How can a small protein bind a surface that mixes aromatic rings, histidines and charged groups? Covering nonpolar atoms releases water favourably, but burying a polar group is costly unless it finds a partner. Here the surface is a mostly helical site on a DUF2267 domain-containing protein from Rhodobacterales, and the binder has 76 residues and three helices. All structures and binding effects below are computed, not measured.

Target sequence: MTLQVTLTPDLVQAPLVTFGFDPFEARLVSIMRHFVAAANAPGSQAWHRAFVIAAENWGEAHGLAVAHTLWPVVRELLELREGDFTSNDPLDLDTRDLLTTDEAQFIAMLHHMRRDHTAKARDAVEALTHGQMNPDLIRAGLSFADRFPSGARQRLRGTPALRVVG

Starting binder, the first lead: MSEFDDFGITSEEFLEGYERFYEEFKRLMAESPGDSEEEMERALRRLIEIFRPFIDGDVTEELLRYLLSVWIRRRR

This is the structural model for those sequences.
């Protein structure tokens, strides 16, 4: 029996765990949300919280690397979207474990870039940019994915088994 | 179940840049305990500029704001 899943969300809040993101990607959600909040309220503590949470998740130096590399991706997207990017309040416990469609597409873009799934990454970029295919966003996303690849991408690019066989 | 997927592994070279940067930041905080906020900011801007090639730093102002916040909170 095959179940047909209808994917017609009306900006619907869907559980994070249903998207098939890996644990690293799931942790990026809170960081992204704080960066969005910081952009919307520059005098707030949200900027500080984004980096603090990254340090809690990955340690001070590693967390700094993750957050600092992620921010340009969020920044390019927010500039492109001019304030209509819908993100859940990171301090709202009712929506903490739910994603908006916009948030899901953002993480999906990185998910597929980290795996060299070029066509699916392009689909996510198209959704996020409303068709604009902004090169600065794409470049920032690819830079992040190059720094933090998936295990599958790392194994494919590192092919140690060939070399000295003969 | 790769550590790349669980933890977010990056190259040793890239992480080393951030490790060295953060260690220098800690040394700076320890050596300059009585600095004014203006002196802290000037020192941090210089540190970020020195490390820019190693920390992918085209968002210097945001990084500066975070590190200033850390330094100020340590002084309280």
């Amino acid at each position: 029996m095959t179940l047909q899943v209808t994917l017609t969300p009306d900006l619907v809040q869907a559980p994070l765990v249903t998207f098939g993101f890996d644990p690293f990607e799931a942790r990026l959600v809170s960081i992204m949300r704080h960066f969005v909040a910081a952009a919307n309220a520059p005098g707030s503590q949200a900027w500080h919280r984004a980096f603090v949470i990254a340090a809690e998740n990955w340690g001070e130096a590693h967390g700094l690397a993750v957050a600092h590399t992620l921010w340009p991706v969020v920044r390019e997207l927010l500039e492109l979207r001019e304030g209509d990017f819908t993100s859940n309040d990171p301090l709202d416990l009712d929506t903490r474990d739910l994603l908006t469609t916009d948030e899901a597409q953002f993480i999906a873009m990185l998910h597929h870039m980290r795996r060299d799934h070029t066509a699916k990454a392009r689909d996510a970029v198209e959704a996020l940019t409303h068709g604009q295919m902004n090169p600065d966003l794409i470049r920032a996303g690819l830079s992040f994915a190059d720094r933090f690849p998936s295990g599958a991408r790392q194994r494919l690019r590192g092919t140690p088994a060939l070399r000295v066989v003969g | 179940m790769s550590e790349f997927d669980d933890f977010g592994i990056t190259s040793e070279e890239f992480l080393e840049g951030y490790e060295r940067f953060y260690e220098e930041f800690k040394r700076l905080m320890a050596e300059s305990p009585g600095d004014s906020e203006e002196e802290m900011e000037r020192a941090l801007r210089r540190l970020i500029e020195i490390f820019r090639p190693f920390i992918d730093g085209d968002v210097t102002e945001e990084l500066l704001r975070y590190l200033l916040s850390v330094w100020i909170r340590r002084r309280r």

Each variant alters binder residues in the current lead and is compared with that lead.

## Variant 1: loop charges

Binder Asp56 grazes target His68 and Ser143, while Asp58 has no lasting contact. How do Asp56→Glu and Asp58→Lys affect the predicted favourability of binding?

Result: It falls sharply, and the starting design stays. Neither new residue holds the target. The binder shifts, losing contacts that include its Ser69 hydrogen bond to target His48, so the harm may be indirect.

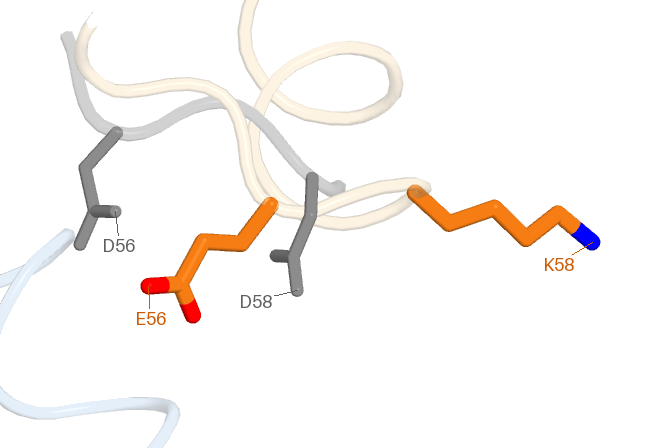
Asp56→Glu and Asp58→Lys, with the old binder overlaid on the new pose, old side chains gray and new ones orange; target residues, blue in these views, are too distant to appear. Here and below, any dashes link polar atoms that lie close in one sampled model; the text goes by what most predictions agree on, which may be fewer bonds.

## Variant 2: positions 50 and 62

Binder Ile50 has no steady partner. Glu62 lies against target Trp47 and Trp71, its backbone hydrogen-bonding to Trp47. Do Ile50→Lys and Glu62→Met weaken the modelled interaction?

Result: No, it tightens, and both changes enter the current lead. The pose shifts, and Met62 nestles among target Phe35, Trp47, Phe51 and Trp71, without the hydrogen bond. A flexible nonpolar chain probably suits these rings better than a carboxylate, although Lys50, still without contacts, could contribute.

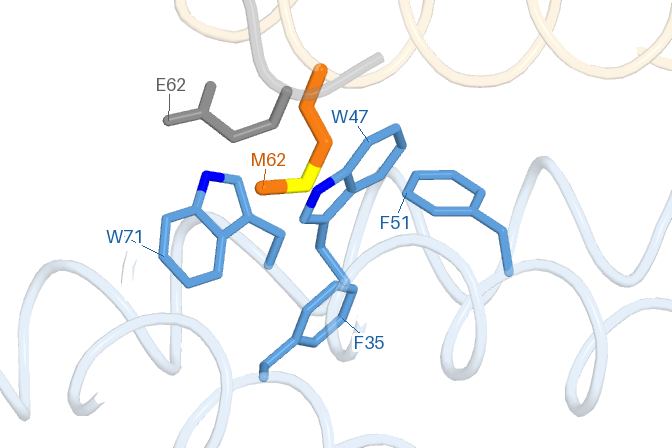
Glu62→Met with target Phe35, Trp47, Phe51 and Trp71.

## Variant 3: positions 11, 22 and 60

Binder Ser11 hydrogen-bonds to the target's Arg147 backbone and touches Pro149. Tyr22 covers target Glu60 and Ala61, and Thr60 brushes His68. Suppose Ser11→Lys, Tyr22→Lys and Thr60→Leu were present. Would predicted binding be poorer?

Result: Yes, far poorer, and none is kept. No reliable pose emerges, so there are no new contacts to inspect. Crowding at 11 or loss of the ring at 22 might be responsible.

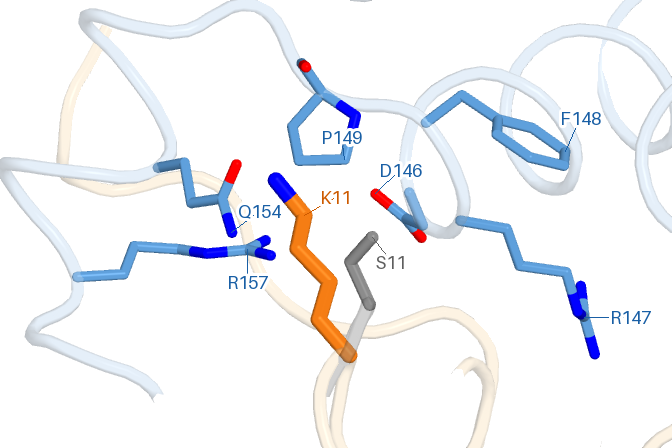
Ser11→Lys, overlaid on the lead's pose, near target Arg147, Phe148 and Pro149.

## Variant 4: three glutamates

Binder Glu19 touches and hydrogen-bonds to target His62, while Glu13 and Glu16 lack steady partners. What do Glu13→Ser, Glu16→Leu and Glu19→Met do to the computed favourability of binding?

Result: It drops steeply, and the lead stands. Met19 meets target Ala61 instead, positions 13 and 16 remain unengaged, and the shifted binder loses packing on target Pro149 and Leu64. Removing so much charge may unsettle the first helix, but no single culprit is evident.

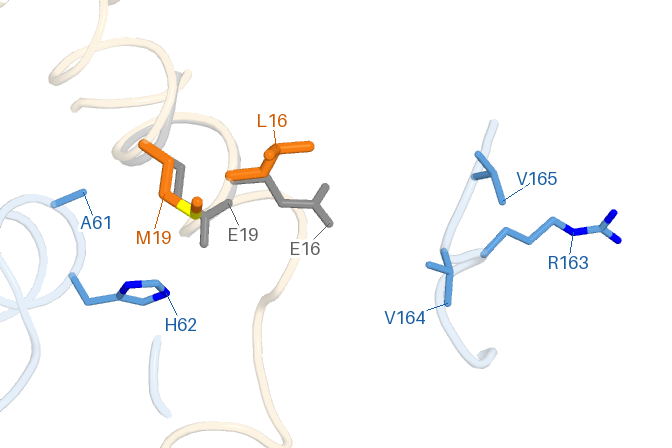
Glu19→Met and Glu16→Leu near target Ala61, His62 and Arg163 to Val165.

## Variant 5: positions 19 and 56

Binder Glu19 bonds to target His62, and Asp56 skims His68. Do Glu19→Lys and Asp56→Glu weaken the predicted interaction?

Result: No, it is essentially unaffected, and the lead is retained. Lys19 only grazes target Ala61, and Glu56 still skims His68. The His62 hydrogen bond appears dispensable, though new packing, such as binder Leu15 on target Phe148, may compensate.

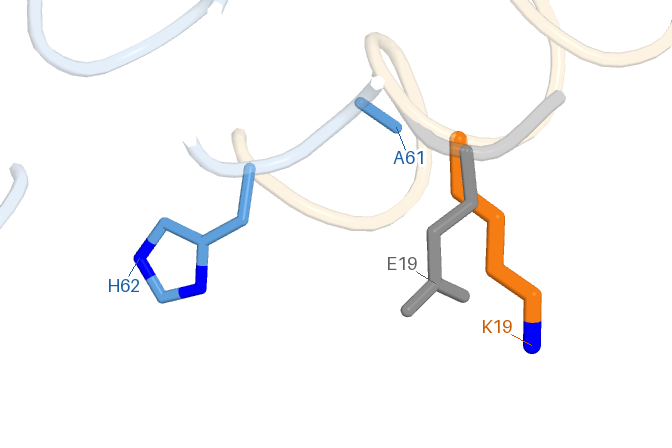
Glu19→Lys with target Ala61 and His62.

## Variant 6: positions 4, 15 and 66

Binder Phe4 brushes target Met113, Asp116 and Asp146. Leu15 rests on target His62, and Tyr66 on His48, Phe51 and Leu64. With Phe4→Trp, Leu15→Asn and Tyr66→Val, would modelled binding be poorer?

Result: Yes, much poorer, and all are dropped. The binder finds no dependable placement. Plausibly valine cannot span tyrosine's patch and asparagine cannot replace leucine's nonpolar surface, but the effects are inseparable.

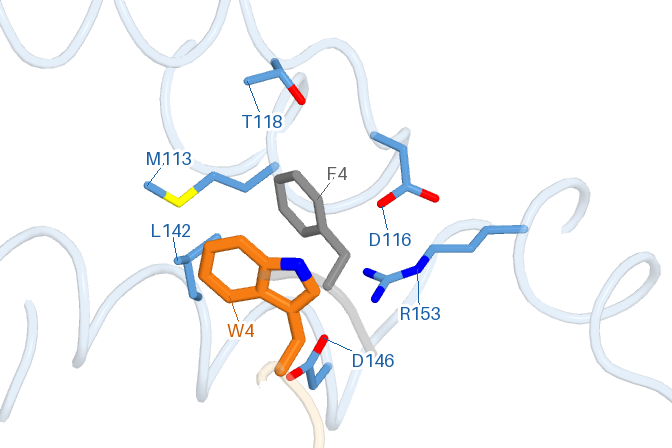
Phe4→Trp, overlaid on the lead's pose, near target Met113, Asp116 and Asp146.

## Variant 7: positions 15, 22 and 56

Binder Leu15 contacts target His62, Tyr22 covers Glu60 and Ala61, and Asp56 skims His68. How does predicted binding respond to Leu15→Glu, Tyr22→Phe and Asp56→Ser?

Result: It becomes far less favourable, so the lead holds. In a shifted pose, Phe22 keeps tyrosine's partners and Ser56 makes a backbone hydrogen bond to target His68. Glu15 abandons His62, making the loss of leucine the likeliest cause.

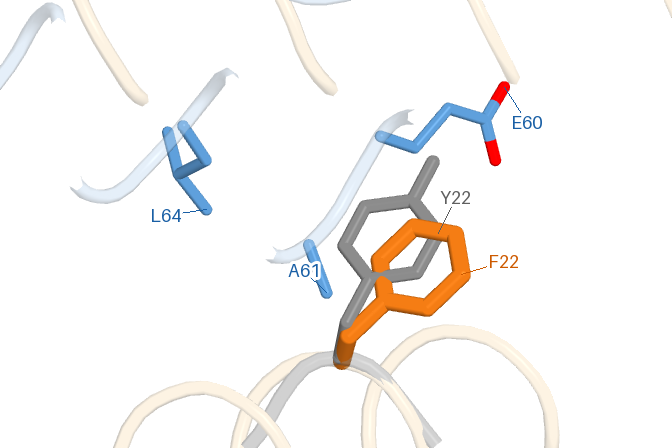
Tyr22→Phe with target Glu60, Ala61 and Leu64.

## Variant 8: the loop and position 65

Binder Asp56 and Asp58 graze target His68 and Arg75 respectively, and Arg65 lies on Trp47. Do Asp56→Glu, Asp58→Lys and Arg65→Met weaken the computed interaction?

Result: No, it strengthens, and all three join the current lead. Glu56 forms a salt bridge with target Arg147 and a backbone hydrogen bond to His68. Lys58 has no steady partner, and Met65 covers Trp47 without a charge. The same loop pair fares badly in variant 1, so its effect seems to depend on Met65 or the changes from variant 2.

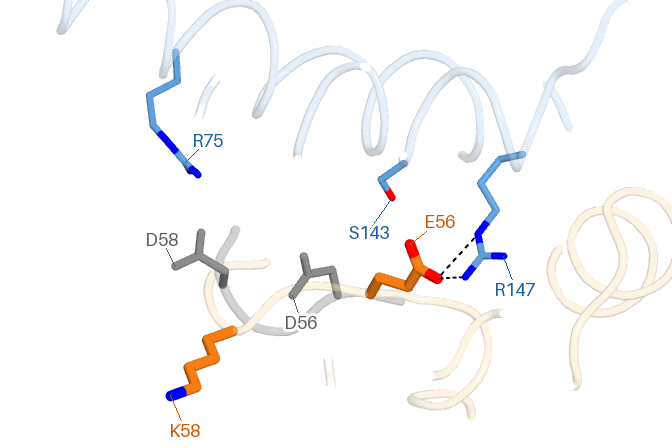
Asp56→Glu and Asp58→Lys with target Arg75, Ser143 and Arg147.

## Variant 9: positions 49 and 59

Binder Glu49 has no lasting contact, and Val59 just reaches target His68. Would Glu49→Arg and Val59→Gly make this a poorer binder in the prediction?

Result: Yes, and neither is kept. Arg49 stays unengaged, and Gly59 brushes target His68 and Trp71. Binder Glu56 loses its backbone bond to His68, perhaps because glycine loosens the loop, and contacts gained elsewhere do not appear to compensate.

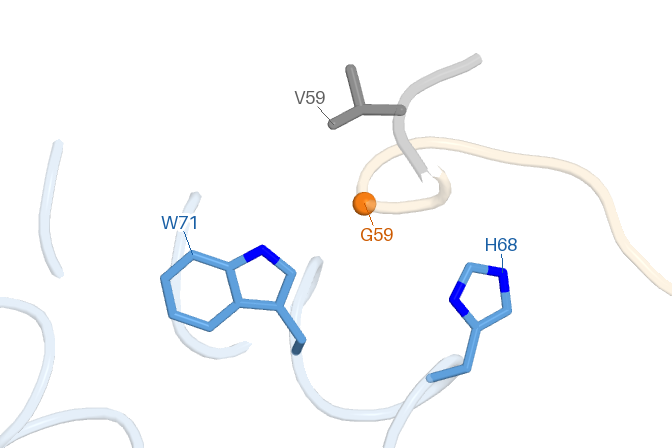
Val59→Gly with target His68 and Trp71.

## Variant 10: positions 9 and 21

The backbone of binder Ile9 hydrogen-bonds to target Arg147, and Phe21 leans on Leu64. How do Ile9→Val and Phe21→Leu affect the expected favourability of binding?

Result: It falls a long way, and the lead remains. Both smaller residues barely reach their partners, and binder Glu56 loses its bond to target His68. New hydrogen bonds form elsewhere, but the original bulk probably matters for seating the binder.

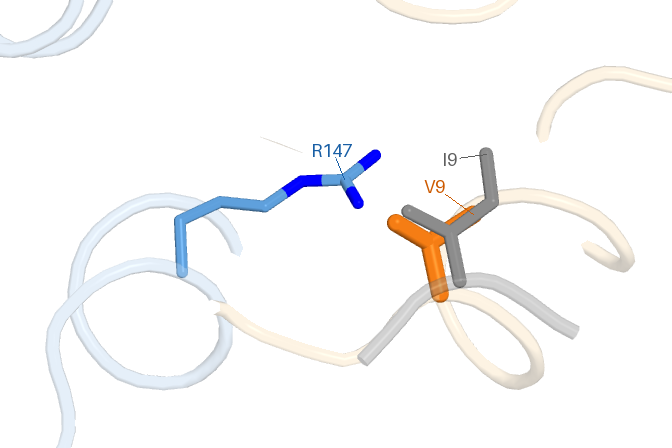
Ile9→Val with target Arg147.

## Variant 11: positions 11 and 15

Binder Ser11 bonds to the target's Arg147 backbone and touches Pro149, while Leu15 rests on His62. Do Ser11→Ala and Leu15→Asn weaken the predicted interaction?

Result: Yes, severely, and both are discarded. Ala11 keeps Pro149 but loses the hydrogen bond. Asn15 touches and hydrogen-bonds to His62, while binder Glu19 lets go of it. That polar contact may be a poor exchange for leucine's packing, though either change could be responsible.

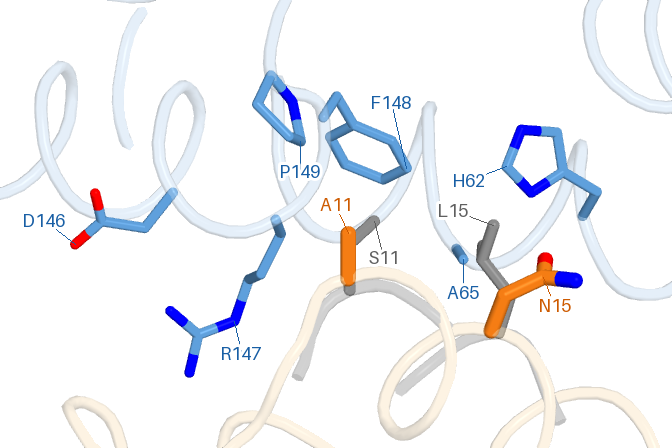
Ser11→Ala and Leu15→Asn near target His62, Arg147 and Pro149.

## Variant 12: position 11 and the second helix

Binder Ser11 engages target Arg147 and Pro149, whereas Leu44 and Phe54 have no steady target partners. Suppose Ser11→Ala, Leu44→Ile and Phe54→Tyr were present. Would modelled binding suffer?

Result: No, it is about as good as before, and the lead is unchanged. Ala11 fits against Arg147 and Pro149, while Ile44 and Tyr54 remain unengaged. Serine's hydroxyl thus seems optional, which points to Leu15→Asn as the problem in variant 11.

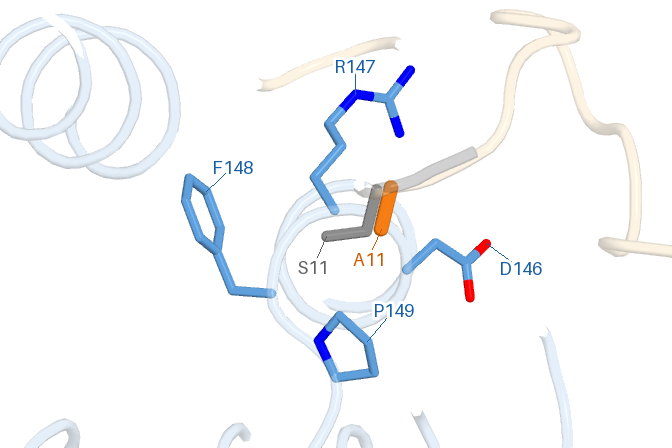
Ser11→Ala with target Asp146, Arg147, Phe148 and Pro149.

## Variant 13: positions 56 and 69

Binder Glu56 pairs with target Arg147 and bonds to His68, and Ser69 hydrogen-bonds to His48. What happens to the computed favourability of binding with Glu56→Thr and Ser69→Tyr?

Result: It goes down, and neither is adopted. Thr56 loses contact, and Tyr69 lies on His48 without bonding. The pose shifts and binder Tyr66 leaves His48, possibly displaced by the new ring. Either lost polar anchor could also matter.

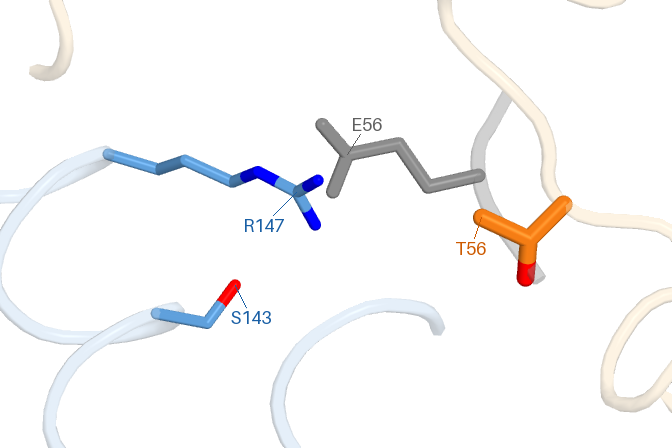
Glu56→Thr with target Ser143 and Arg147.

## Variant 14: positions 3, 14 and 15

Binder Glu3 has no steady partner, Phe14 sits against target Ala65, Arg147 and Phe148, and Leu15 against His62. Do Glu3→Ala, Phe14→Glu and Leu15→Ala weaken the predicted interaction?

Result: Yes, greatly, and the lead stands. Ala3 is unengaged, Glu14 retains only Arg147, and Ala15 scarcely reaches His62. The binder shifts and its Ser11 detaches. Lost nonpolar bulk is the likely reason, even though glutamate's charge complements arginine.

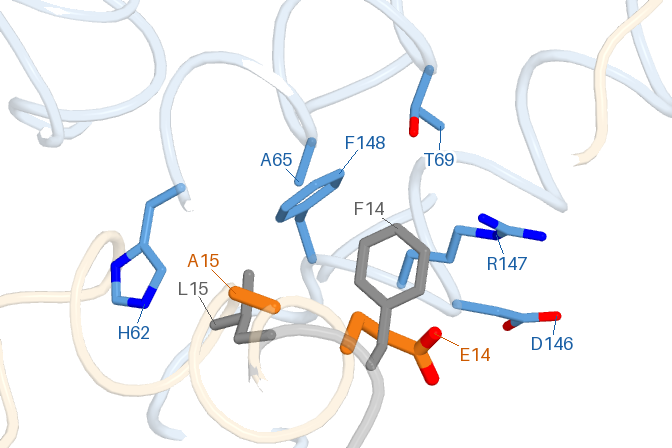
Phe14→Glu and Leu15→Ala near target His62, Ala65, Arg147 and Phe148.

## Variant 15: positions 56, 62 and 63

Binder Glu56 engages target His68 and Arg147, Met62 contacts Trp47, Phe51 and Trp71, and Leu63 contacts Leu64 and His68. With Glu56→Arg, Met62→Leu and Leu63→Met, would predicted binding be poorer?

Result: No, about the same, so the lead stays. Leu62 keeps methionine's partners, and Met63 adds target Phe51. Arg56 preserves the backbone bond to His68 despite placing its positive charge near Arg147. The salt bridge therefore seems inessential, unless the extra packing offsets its loss.

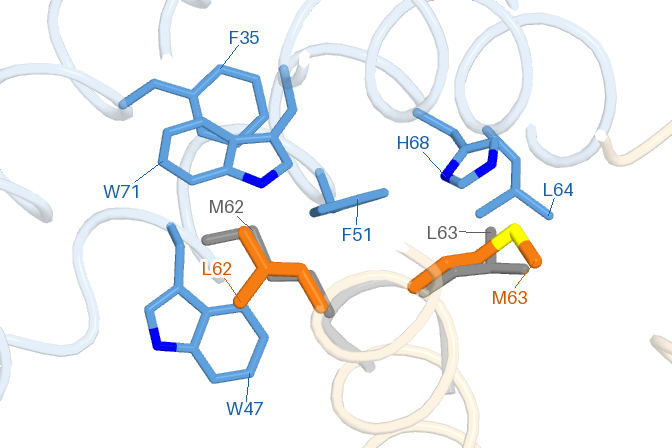
Met62→Leu and Leu63→Met near target Trp47, Phe51, Leu64, His68 and Trp71.

## What the target wants

The best design is variant 8, which carries Ile50→Lys, Asp56→Glu, Asp58→Lys, Glu62→Met and Arg65→Met. It is predicted to bind better than the start, with a confidently modelled interface.

Final binder: MSEFDDFGITSEEFLEGYERFYEEFKRLMAESPGDSEEEMERALRRLIEKFRPFIEGKVTEMLLMYLLSVWIRRRR

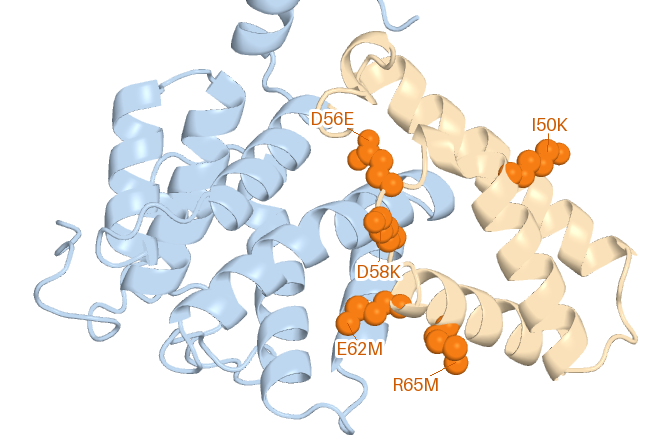
The final complex, with the target pale blue, the binder pale orange and side chains that differ from the start as orange spheres.

The predictions favor two nonpolar faces, although every change is tested in combination. On the binder's first helix, Phe14 covers target Ala65, Arg147 and Phe148, Leu15 covers His62, and Tyr18, Phe21 and Tyr22 gather around Leu64. On the third helix, methionine or leucine at 62 suits target Trp47, Phe51 and Trp71, with Met65 on Trp47. Leucine or methionine at 63 and tyrosine at 66 complete the packing around target Leu64.

Among polar contacts, the predictions favor keeping backbone hydrogen bonds from binder 9 to target Arg147 and from 56 to His68, along with a small Ser69 beside His48. Long side chains, glutamate or arginine, work at 56 in the final setting. Serine or alanine serves at 11, and the charge at 19 seems flexible.

The computed results argue against glycine at 59, shrinking Ile9 and Phe21 together, and trading the bulk of Phe14 or Tyr66 for smaller or charged groups. Most consistently, they favor keeping Leu15: every variant that puts a polar or small residue there is predicted to bind far worse.